The starting design is a 66-residue minibinder whose three helices sit against a HIT domain-containing protein from Cyanobacteriota.

Target sequence: MAFIGGNESVLVSGCLACNVLAGKVKAPGGTIYEDDYWIVEHSLVPVLLSGYLIIKLKRHCENLADLTPQEAIALGPIIRKTCLALSRVMKPAKIHVCSWGEQVQHIHFHVIPRAWDMPVGNLQLLIYLRFKKLANQLSFGKWISAEAAAAVAAKVRHEIEHL

Starting design: MDFIDQFSLDELEEYYTSPAGARRFARIAARALLERDGEPVSDEAIERVAEEVVPLFERVLFKDDY

A model of the two together, with the target as the first chain:
Amino acid sequence: MAFIGGNESVLVSGCLACNVLAGKVKAPGGTIYEDDYWIVEHSLVPVLLSGYLIIKLKRHCENLADLTPQEAIALGPIIRKTCLALSRVMKPAKIHVCSWGEQVQHIHFHVIPRAWDMPVGNLQLLIYLRFKKLANQLSFGKWISAEAAAAVAAKVRHEIEHL
Amino acid sequence: MDFIDQFSLDELEEYYTSPAGARRFARIAARALLERDGEPVSDEAIERVAEEVVPLFERVLFKDDY
Repeated sequence: MAFIGGNESVLVSGCLACNVLAGKVKAPGGTIYEDDYWIVEHSLVPVLLSGYLIIKLKRHCENLADLTPQEAIALGPIIRKTCLALSRVMKPAKIHVCSWGEQVQHIHFHVIPRAWDMPVGNLQLLIYLRFKKLANQLSFGKWISAEAAAAVAAKVRHEIEHL
Repeated sequence: MDFIDQFSLDELEEYYTSPAGARRFARIAARALLERDGEPVSDEAIERVAEEVVPLFERVLFKDDY
């Protein structure tokens, strides 16, 4: 059962984003913020980077061209609030907001806090993060704990609540 | 220090963008796995382990995740 501004919508079995909306999969620290159309959560375990957030649409919809006008209007404010709060908590050098969605087609945005010691080039950052993920899966690096990610989520939630 | 930090960004880009580069990285990772596990490091063992790493490489590096 999914919620869109107080309305139920059809969740798609086999969609990871829908499973999170349905509560079948838990993001560290739970919901950071939501409005009628969008929800903000920390990225799922195993956690690659603290403060790597996901903004996702509450309705299963796979193409940005299919957003309703109301969903599109709500997107700017939630991106701004998320980035402002995340900046206060993580103090990154820059925040990148990216939309891809080839594997999980449900509309979502990656919100990536680039720390001062991370690669500056957009492609180089993404390559670095993907190799870091691979190294962690091979046990050459360490994942961020769910507890540490949840602590960051709670701090971001607090900052949003006090905007 | 993370294992990935030993590589320059240019090296990582090469490993990401070419099949030959990807296979070179898979062999480097395979050697590291064998050494970590205290196993003999021979050309045969490296190739065997590298063949196991290549599919993971494909899933992680070239497909986006949620």

The binder's helices gather around the target's Phe131 and Leu134, with further packing on Ile127, Leu138 and Phe140. Its tail reaches a separate pocket, where the binder's Tyr66 meets the target's Lys56. All structures and binding effects here are model predictions, and experiments might show something different.

Each design is made from the current lead and compared with it, and its mutations carry forward only if it takes over that role. Mutated residues always belong to the binder, and the partners they touch belong to the target.

What does F3L do, given that Phe3, in the opening loop, packs on the target's Phe140? It is predicted to diminish binding, and the complex has no reliable pose. Leucine is still hydrophobic, but it probably cannot replace the broad contact between aromatic rings.

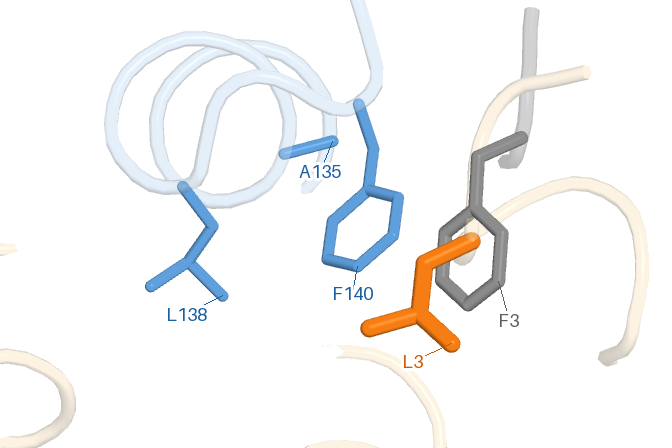
F3L near the target's Ala135, Leu138 and Phe140, with the old side chain gray, the new one orange and target residues blue. Throughout, dashed lines are the polar contacts of just the one model drawn; the description keeps to bonds found in a majority of the models.

Tyr66 hydrogen-bonds to the target's Lys56 and packs among Leu16, Ala17, Leu44, Ile54, Val104 and His108, so how does Y66D fare? This design is expected to be a far weaker binder, with no dependable placement. Aspartate might seem a good partner for lysine, but it likely leaves a largely hydrophobic pocket unfilled and puts a charge inside it.

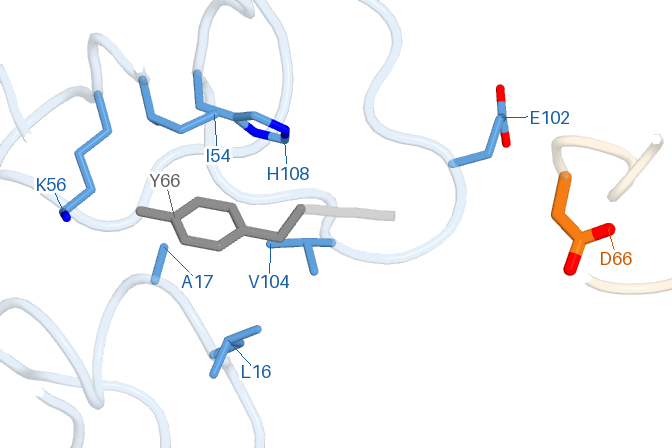
Y66D, laid onto the earlier pose, with the target's Leu16, Ile54, Lys56 and His108.

What follows from L61Y, where Leu61 in the third helix packs on the target's Arg130, Phe131 and Leu134 and makes a backbone hydrogen bond to Arg130? The mutation is expected to reduce affinity sharply, and the binder's position becomes uncertain. This central site seems shaped for leucine, with little room for a ring and its hydroxyl.

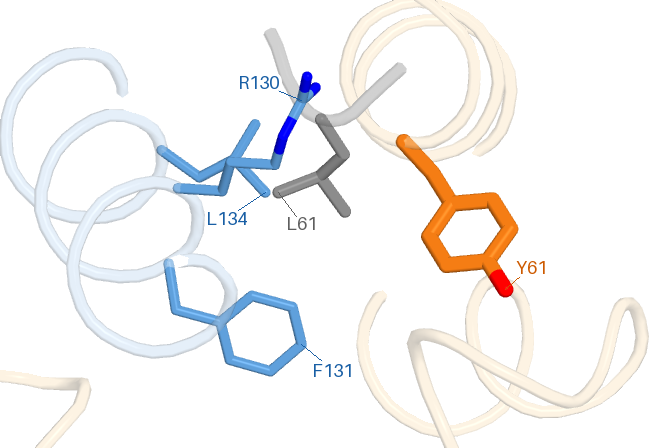
L61Y beside the target's Arg130, Phe131 and Leu134.

Ile4 and Leu12 both rest on the target's Phe131, and Glu13 on Ile127. What is the effect of I4D + L12V + E13F? The design underperforms in silico and yields no trustworthy pose. Adding charge and removing bulk beside Phe131 could both hurt, though the mutations cannot be judged separately.

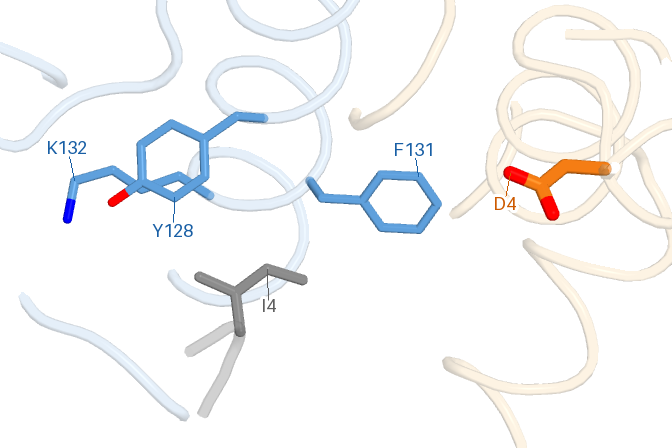
I4D, overlaid on the earlier pose, near the target's Tyr128, Phe131 and Lys132.

How does A29K + L61M + D65E compare, when Ala29 grazes the target's Leu138 and Phe140, Leu61 sits against Arg130, Phe131 and Leu134, and Asp65 forms a salt bridge with Lys133? It is predicted to diminish binding greatly, leaving the arrangement unresolved. A long, charged lysine beside hydrophobic residues is one suspect, and the loss of leucine's branched shape is another.

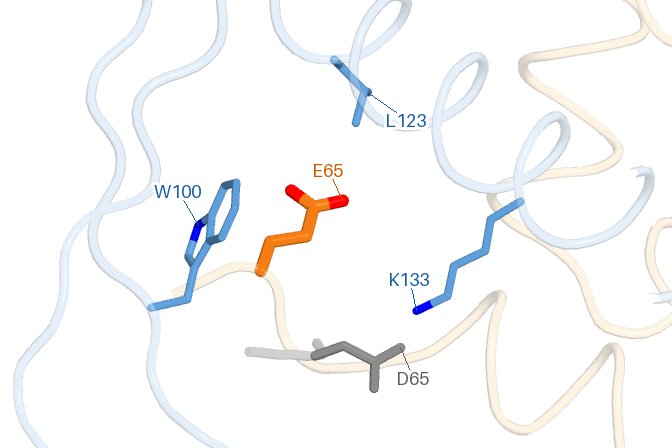
D65E, placed on the earlier pose, with the target's Trp100, Leu123 and Lys133.

Leu9, in the first helix, packs on the target's Pro119 and Gln124. What happens with L9M? It is predicted to boost binding, and this design becomes the current lead. Met9 keeps both partners and also reaches Ile127, while the binder's Glu13 gains a hydrogen bond to the target's Gln124. The longer, flexible side chain probably fits this edge better, although contacts elsewhere shift too.

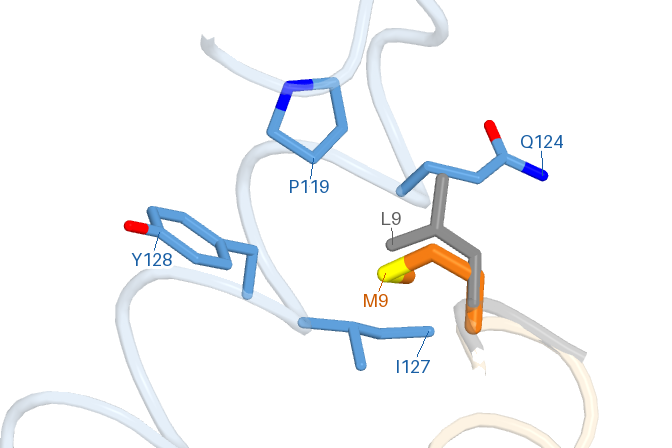
L9M among the target's Pro119, Gln124, Ile127 and Tyr128.

What about L12Q + A32M + F57Q, where Leu12 touches the target's Phe131, Ala32 touches Phe140, and Phe57 touches Leu134 and Leu138? Predicted binding is essentially unchanged, so the current lead stays. Gln12 and Met32 keep the old partners, while Gln57 holds only Leu134. These positions appear to tolerate some variety, though gains and losses might be cancelling.

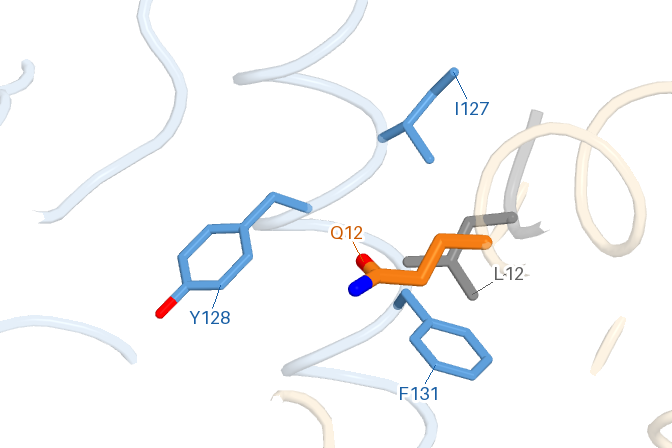
L12Q next to the target's Ile127, Tyr128 and Phe131.

In the current lead, Ala29 brushes the target's Phe140, Asp64 forms a salt bridge with Arg130, and Tyr66 occupies the Lys56 pocket. How does A29V + D64Y + Y66F do? It underperforms badly in silico, without a credible pose. Phenylalanine lacks the hydroxyl to bond with Lys56, but the lost salt bridge or added bulk at position 29 could also matter.

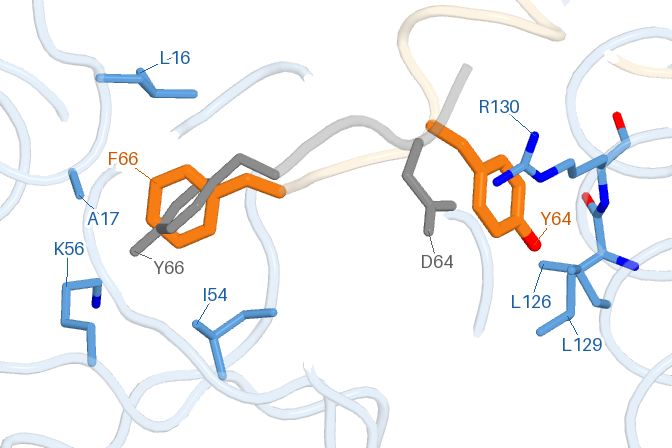
Y66F and D64Y with the target's Leu16, Ile54, Lys56, Leu126 and Arg130.

Glu11, in the first helix, has no steady contact with the target, so what does E11T do? It is expected to reduce affinity greatly, and no convincing complex emerges. The contacts do not explain this. Threonine, which branches close to the backbone, suits helices less well than glutamate and may unsettle the binder itself.

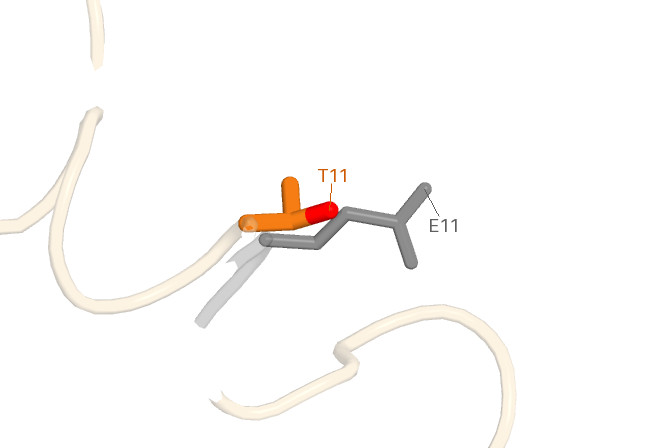
E11T, with no target residue close enough to be drawn.

What comes of I4L + A22R + K63S, given that Ile4 packs on the target's Phe131 and Ala135, Ala22 has no lasting partner, and Lys63 just skims Gln103? The combination is expected to enhance affinity and becomes the current lead. Leu4 adds packing on Lys132, Ser63 makes a backbone hydrogen bond to Arg130, and Arg22 stays clear of the target. The new contacts may outweigh the salt bridges lost by the binder's Asp2 and Asp64, but no single mutation can be credited.

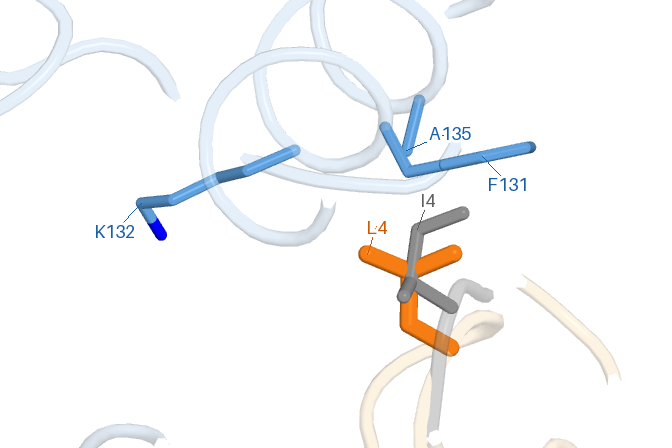
I4L beside the target's Phe131, Lys132 and Ala135.

Leu12 lies on the target's Phe131, Val60 on Lys133 and Leu134, and Ser63 bonds to Arg130. Where does L12V + V60L + S63W land? It is expected to be a much weaker binder, and its placement is unclear. Larger side chains may crowd the junction of the third helix and the tail, while valine may cover less of Phe131.

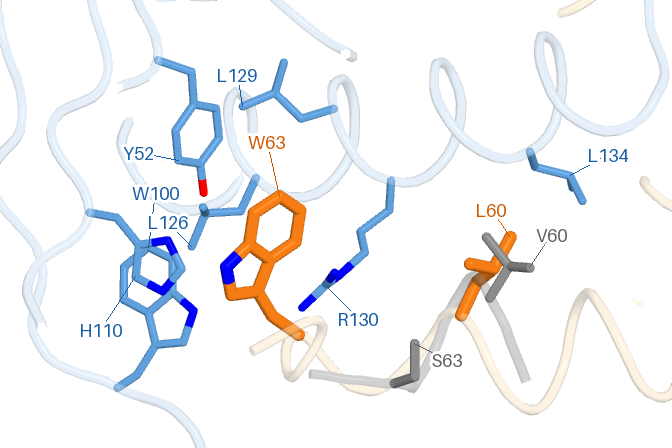
S63W and V60L, laid onto the earlier pose, near the target's Trp100, Arg130 and Leu134.

How does R36H + V60Y + Y66F fare, when Arg36 bonds to the backbone of the target's Leu138 and packs on Phe140, Val60 meets Lys133 and Leu134, and Tyr66 bonds to Lys56? It is predicted to diminish binding severely, with no firm pose. Any of the mutations could be responsible, since histidine has less reach, tyrosine adds bulk and phenylalanine removes the hydroxyl.

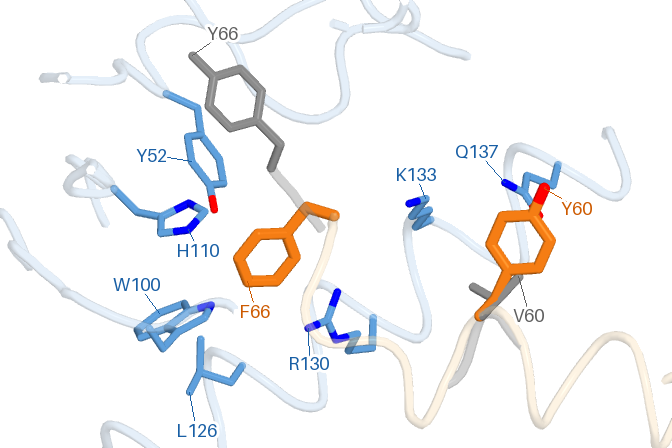
Y66F and V60Y, overlaid on the earlier pose, with the target's Tyr52, Trp100, Arg130 and Lys133.

Glu13 bonds to the target's Gln124 and packs on Ile127, Asp65 pairs with Lys133, and Tyr66 fills its pocket. What does E13K + D65E + Y66V bring? The design underperforms in silico. Lys13 packs on both partners but loses the hydrogen bond, while Glu65 keeps the salt bridge and adds contacts with Tyr52 and His108. Val66 gains a backbone bond to Leu44 but gives up Ile54, Lys56 and His108, suggesting that it is too short for the pocket.

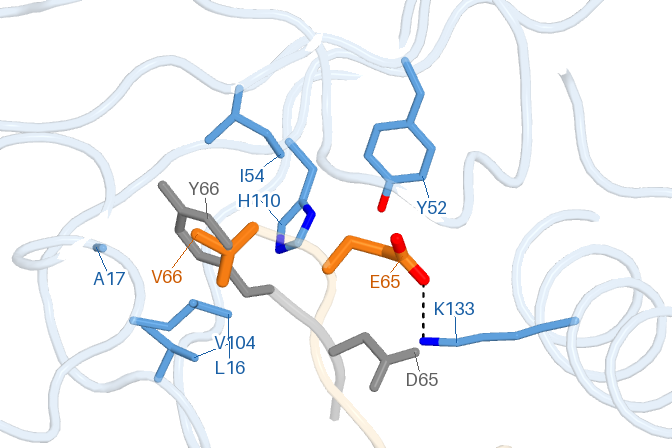
Y66V and D65E with the target's Leu16, Tyr52, Ile54, Val104 and Lys133.

What is the result of F3P + L4M + A32N, where Phe3 and Ala32 touch the target's Phe140 and Leu4 touches Phe131, Lys132 and Ala135? A steep drop in affinity is expected, and the binder finds no well-defined position. Losing the aromatic ring and adding a polar amide may both weaken the packing around Phe140, though neither is tested alone here.

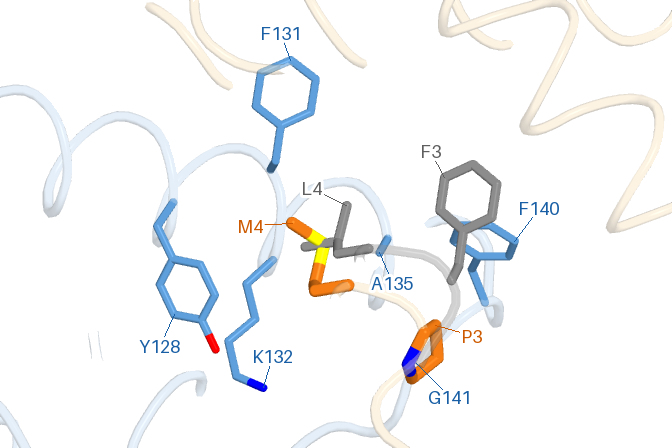
L4M and F3P near the target's Phe131, Lys132, Ala135 and Phe140.

Tyr15 packs on the target's Phe131, Phe57 on Leu134 and Leu138, and Asp64 on Gln103, with hydrogen bonds to the backbone of Gly101 and Glu102. How does Y15F + F57G + D64W compare? It outperforms the current lead in silico and replaces it. Phe15 stays on Phe131, Gly57 hardly reaches Leu134, and Trp64 packs on Trp100, Leu126 and Arg130. The binder's Val53 and Leu56 now meet the target's Leu138. Burying the large tryptophan ring is a plausible source of the gain, but its share is not isolated.

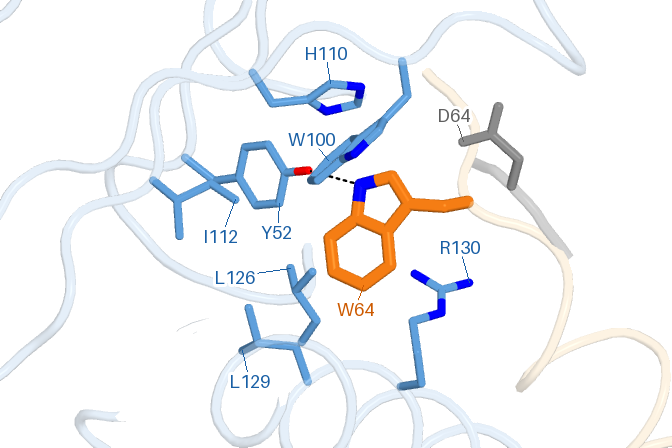
D64W among the target's Tyr52, Trp100, Leu126 and Arg130.

What happens with M9T + Y16F + V60A, when Met9 now touches the target's Pro119 and Gln124, Tyr16 touches Ile127 and Phe131, and Val60 packs on Lys133 and Leu134 with a backbone bond to Arg130? The design is expected to be a far weaker binder, and its pose is in doubt. Every mutation trims a contacting side chain, so the combined loss of packing may be too great.

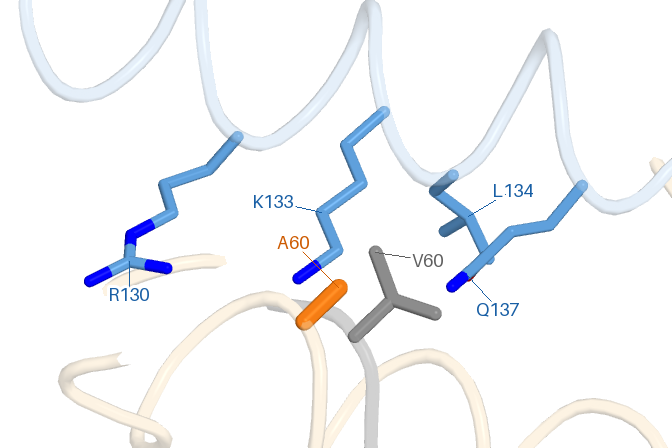
V60A beside the target's Arg130, Lys133, Leu134 and Gln137.

Met9 rests on the target's Pro119 and Gln124, Glu13 bonds to Gln124, and Tyr66 sits by Lys56. What does M9V + E13W + Y66S do? It is expected to reduce affinity. Val9 keeps its partners and Trp13 packs on Leu123 and Ile127, but Ser66 leaves the pocket and only grazes Tyr52 and Arg130. The binder's Trp64 also loses the target's Trp100, so a dislodged tail is a likely contributor.

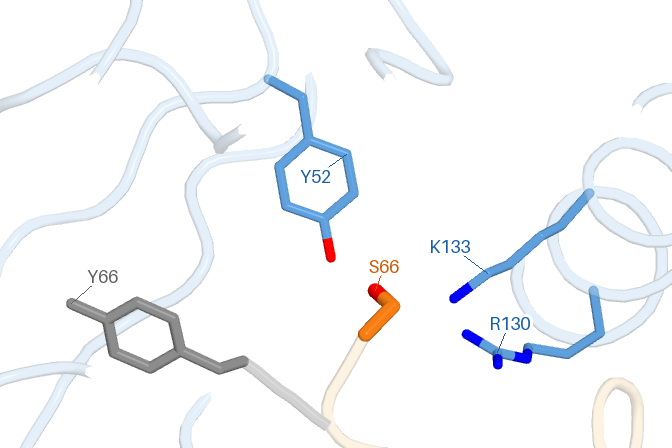
Y66S, with the old binder laid onto the new pose, near the target's Tyr52, Arg130 and Lys133.

What about E13M alone, at the glutamate that hydrogen-bonds to the target's Gln124? It performs about equally in silico, and the current lead remains. Met13 trades the bond for packing on Leu123 and Ile127, apparently an even exchange.

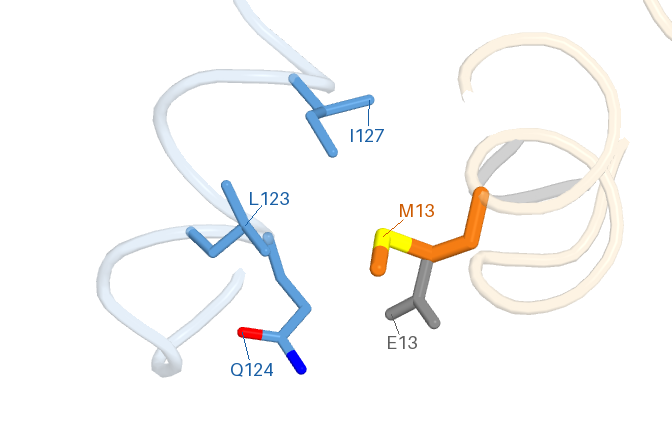
E13M next to the target's Leu123, Gln124 and Ile127.

Phe3 packs on the target's Phe140, Leu4 on Tyr128, Phe131, Lys132 and Ala135, and Val53 on Leu138. How does F3Y + L4N + V53I fare? It is predicted to diminish binding strongly, and no reliable pose results. Polar asparagine seems a poor match for the mostly hydrophobic site of Leu4, although the added hydroxyl or larger isoleucine could contribute.

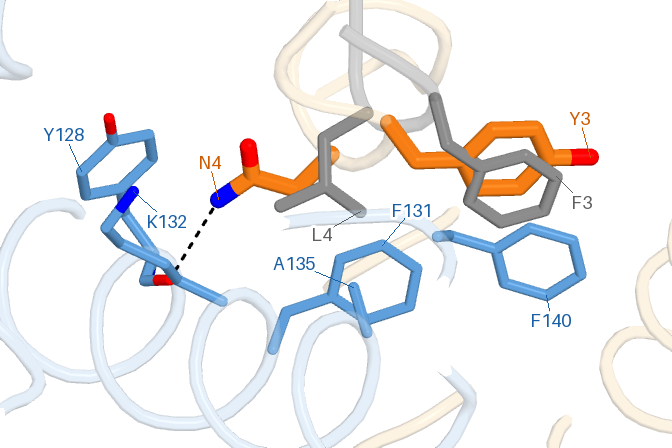
L4N and F3Y with the target's Tyr128, Phe131, Lys132, Ala135 and Phe140.

The best design overall carries I4L + L9M + Y15F + A22R + F57G + K63S + D64W. It is expected to be a much stronger binder than the starting design, and its interface is predicted with confidence.

Final design: MDFLDQFSMDELEEFYTSPAGRRRFARIAARALLERDGEPVSDEAIERVAEEVVPLGERVLFSWDY

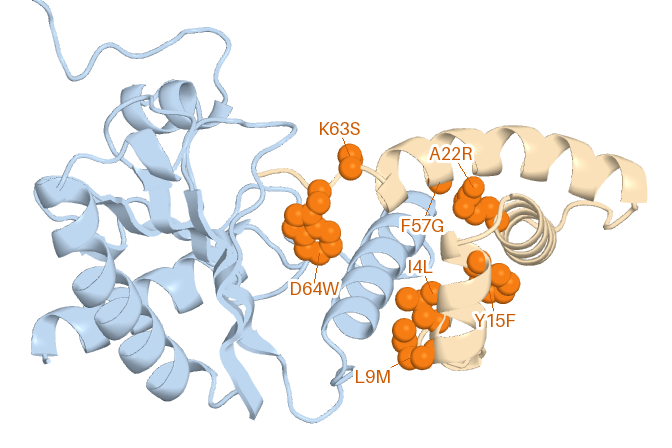
The whole final complex, with the target pale blue, the binder pale orange and side chains that differ from the start as orange spheres.

The predictions favor a binder that wraps the target's Phe131 and Leu134 in close-fitting hydrophobic side chains: leucine at binder positions 4 and 61, aromatic rings at 15, 16 and 25, and valine at 60. At the edges, they favor Phe3 against the target's Phe140 and Met9 against Pro119 and Gln124. In the tail, they favor Tyr66, whose ring fills the pocket while its hydroxyl can bond to the target's Lys56. The binder's Ser63 and Trp64 also appear to suit the area around the target's Arg130, though each arrives with other mutations.

Binder position 13 accepts either glutamate or methionine, and position 57 does not appear to need a ring. The predictions argue against small or charged residues at 66, tyrosine at 61, leucine at 3 and threonine at 11, even though that last position makes no steady contact. Less certainly, because the evidence comes from combined mutations, they also disfavor polar residues at 4 and a change of size at 60.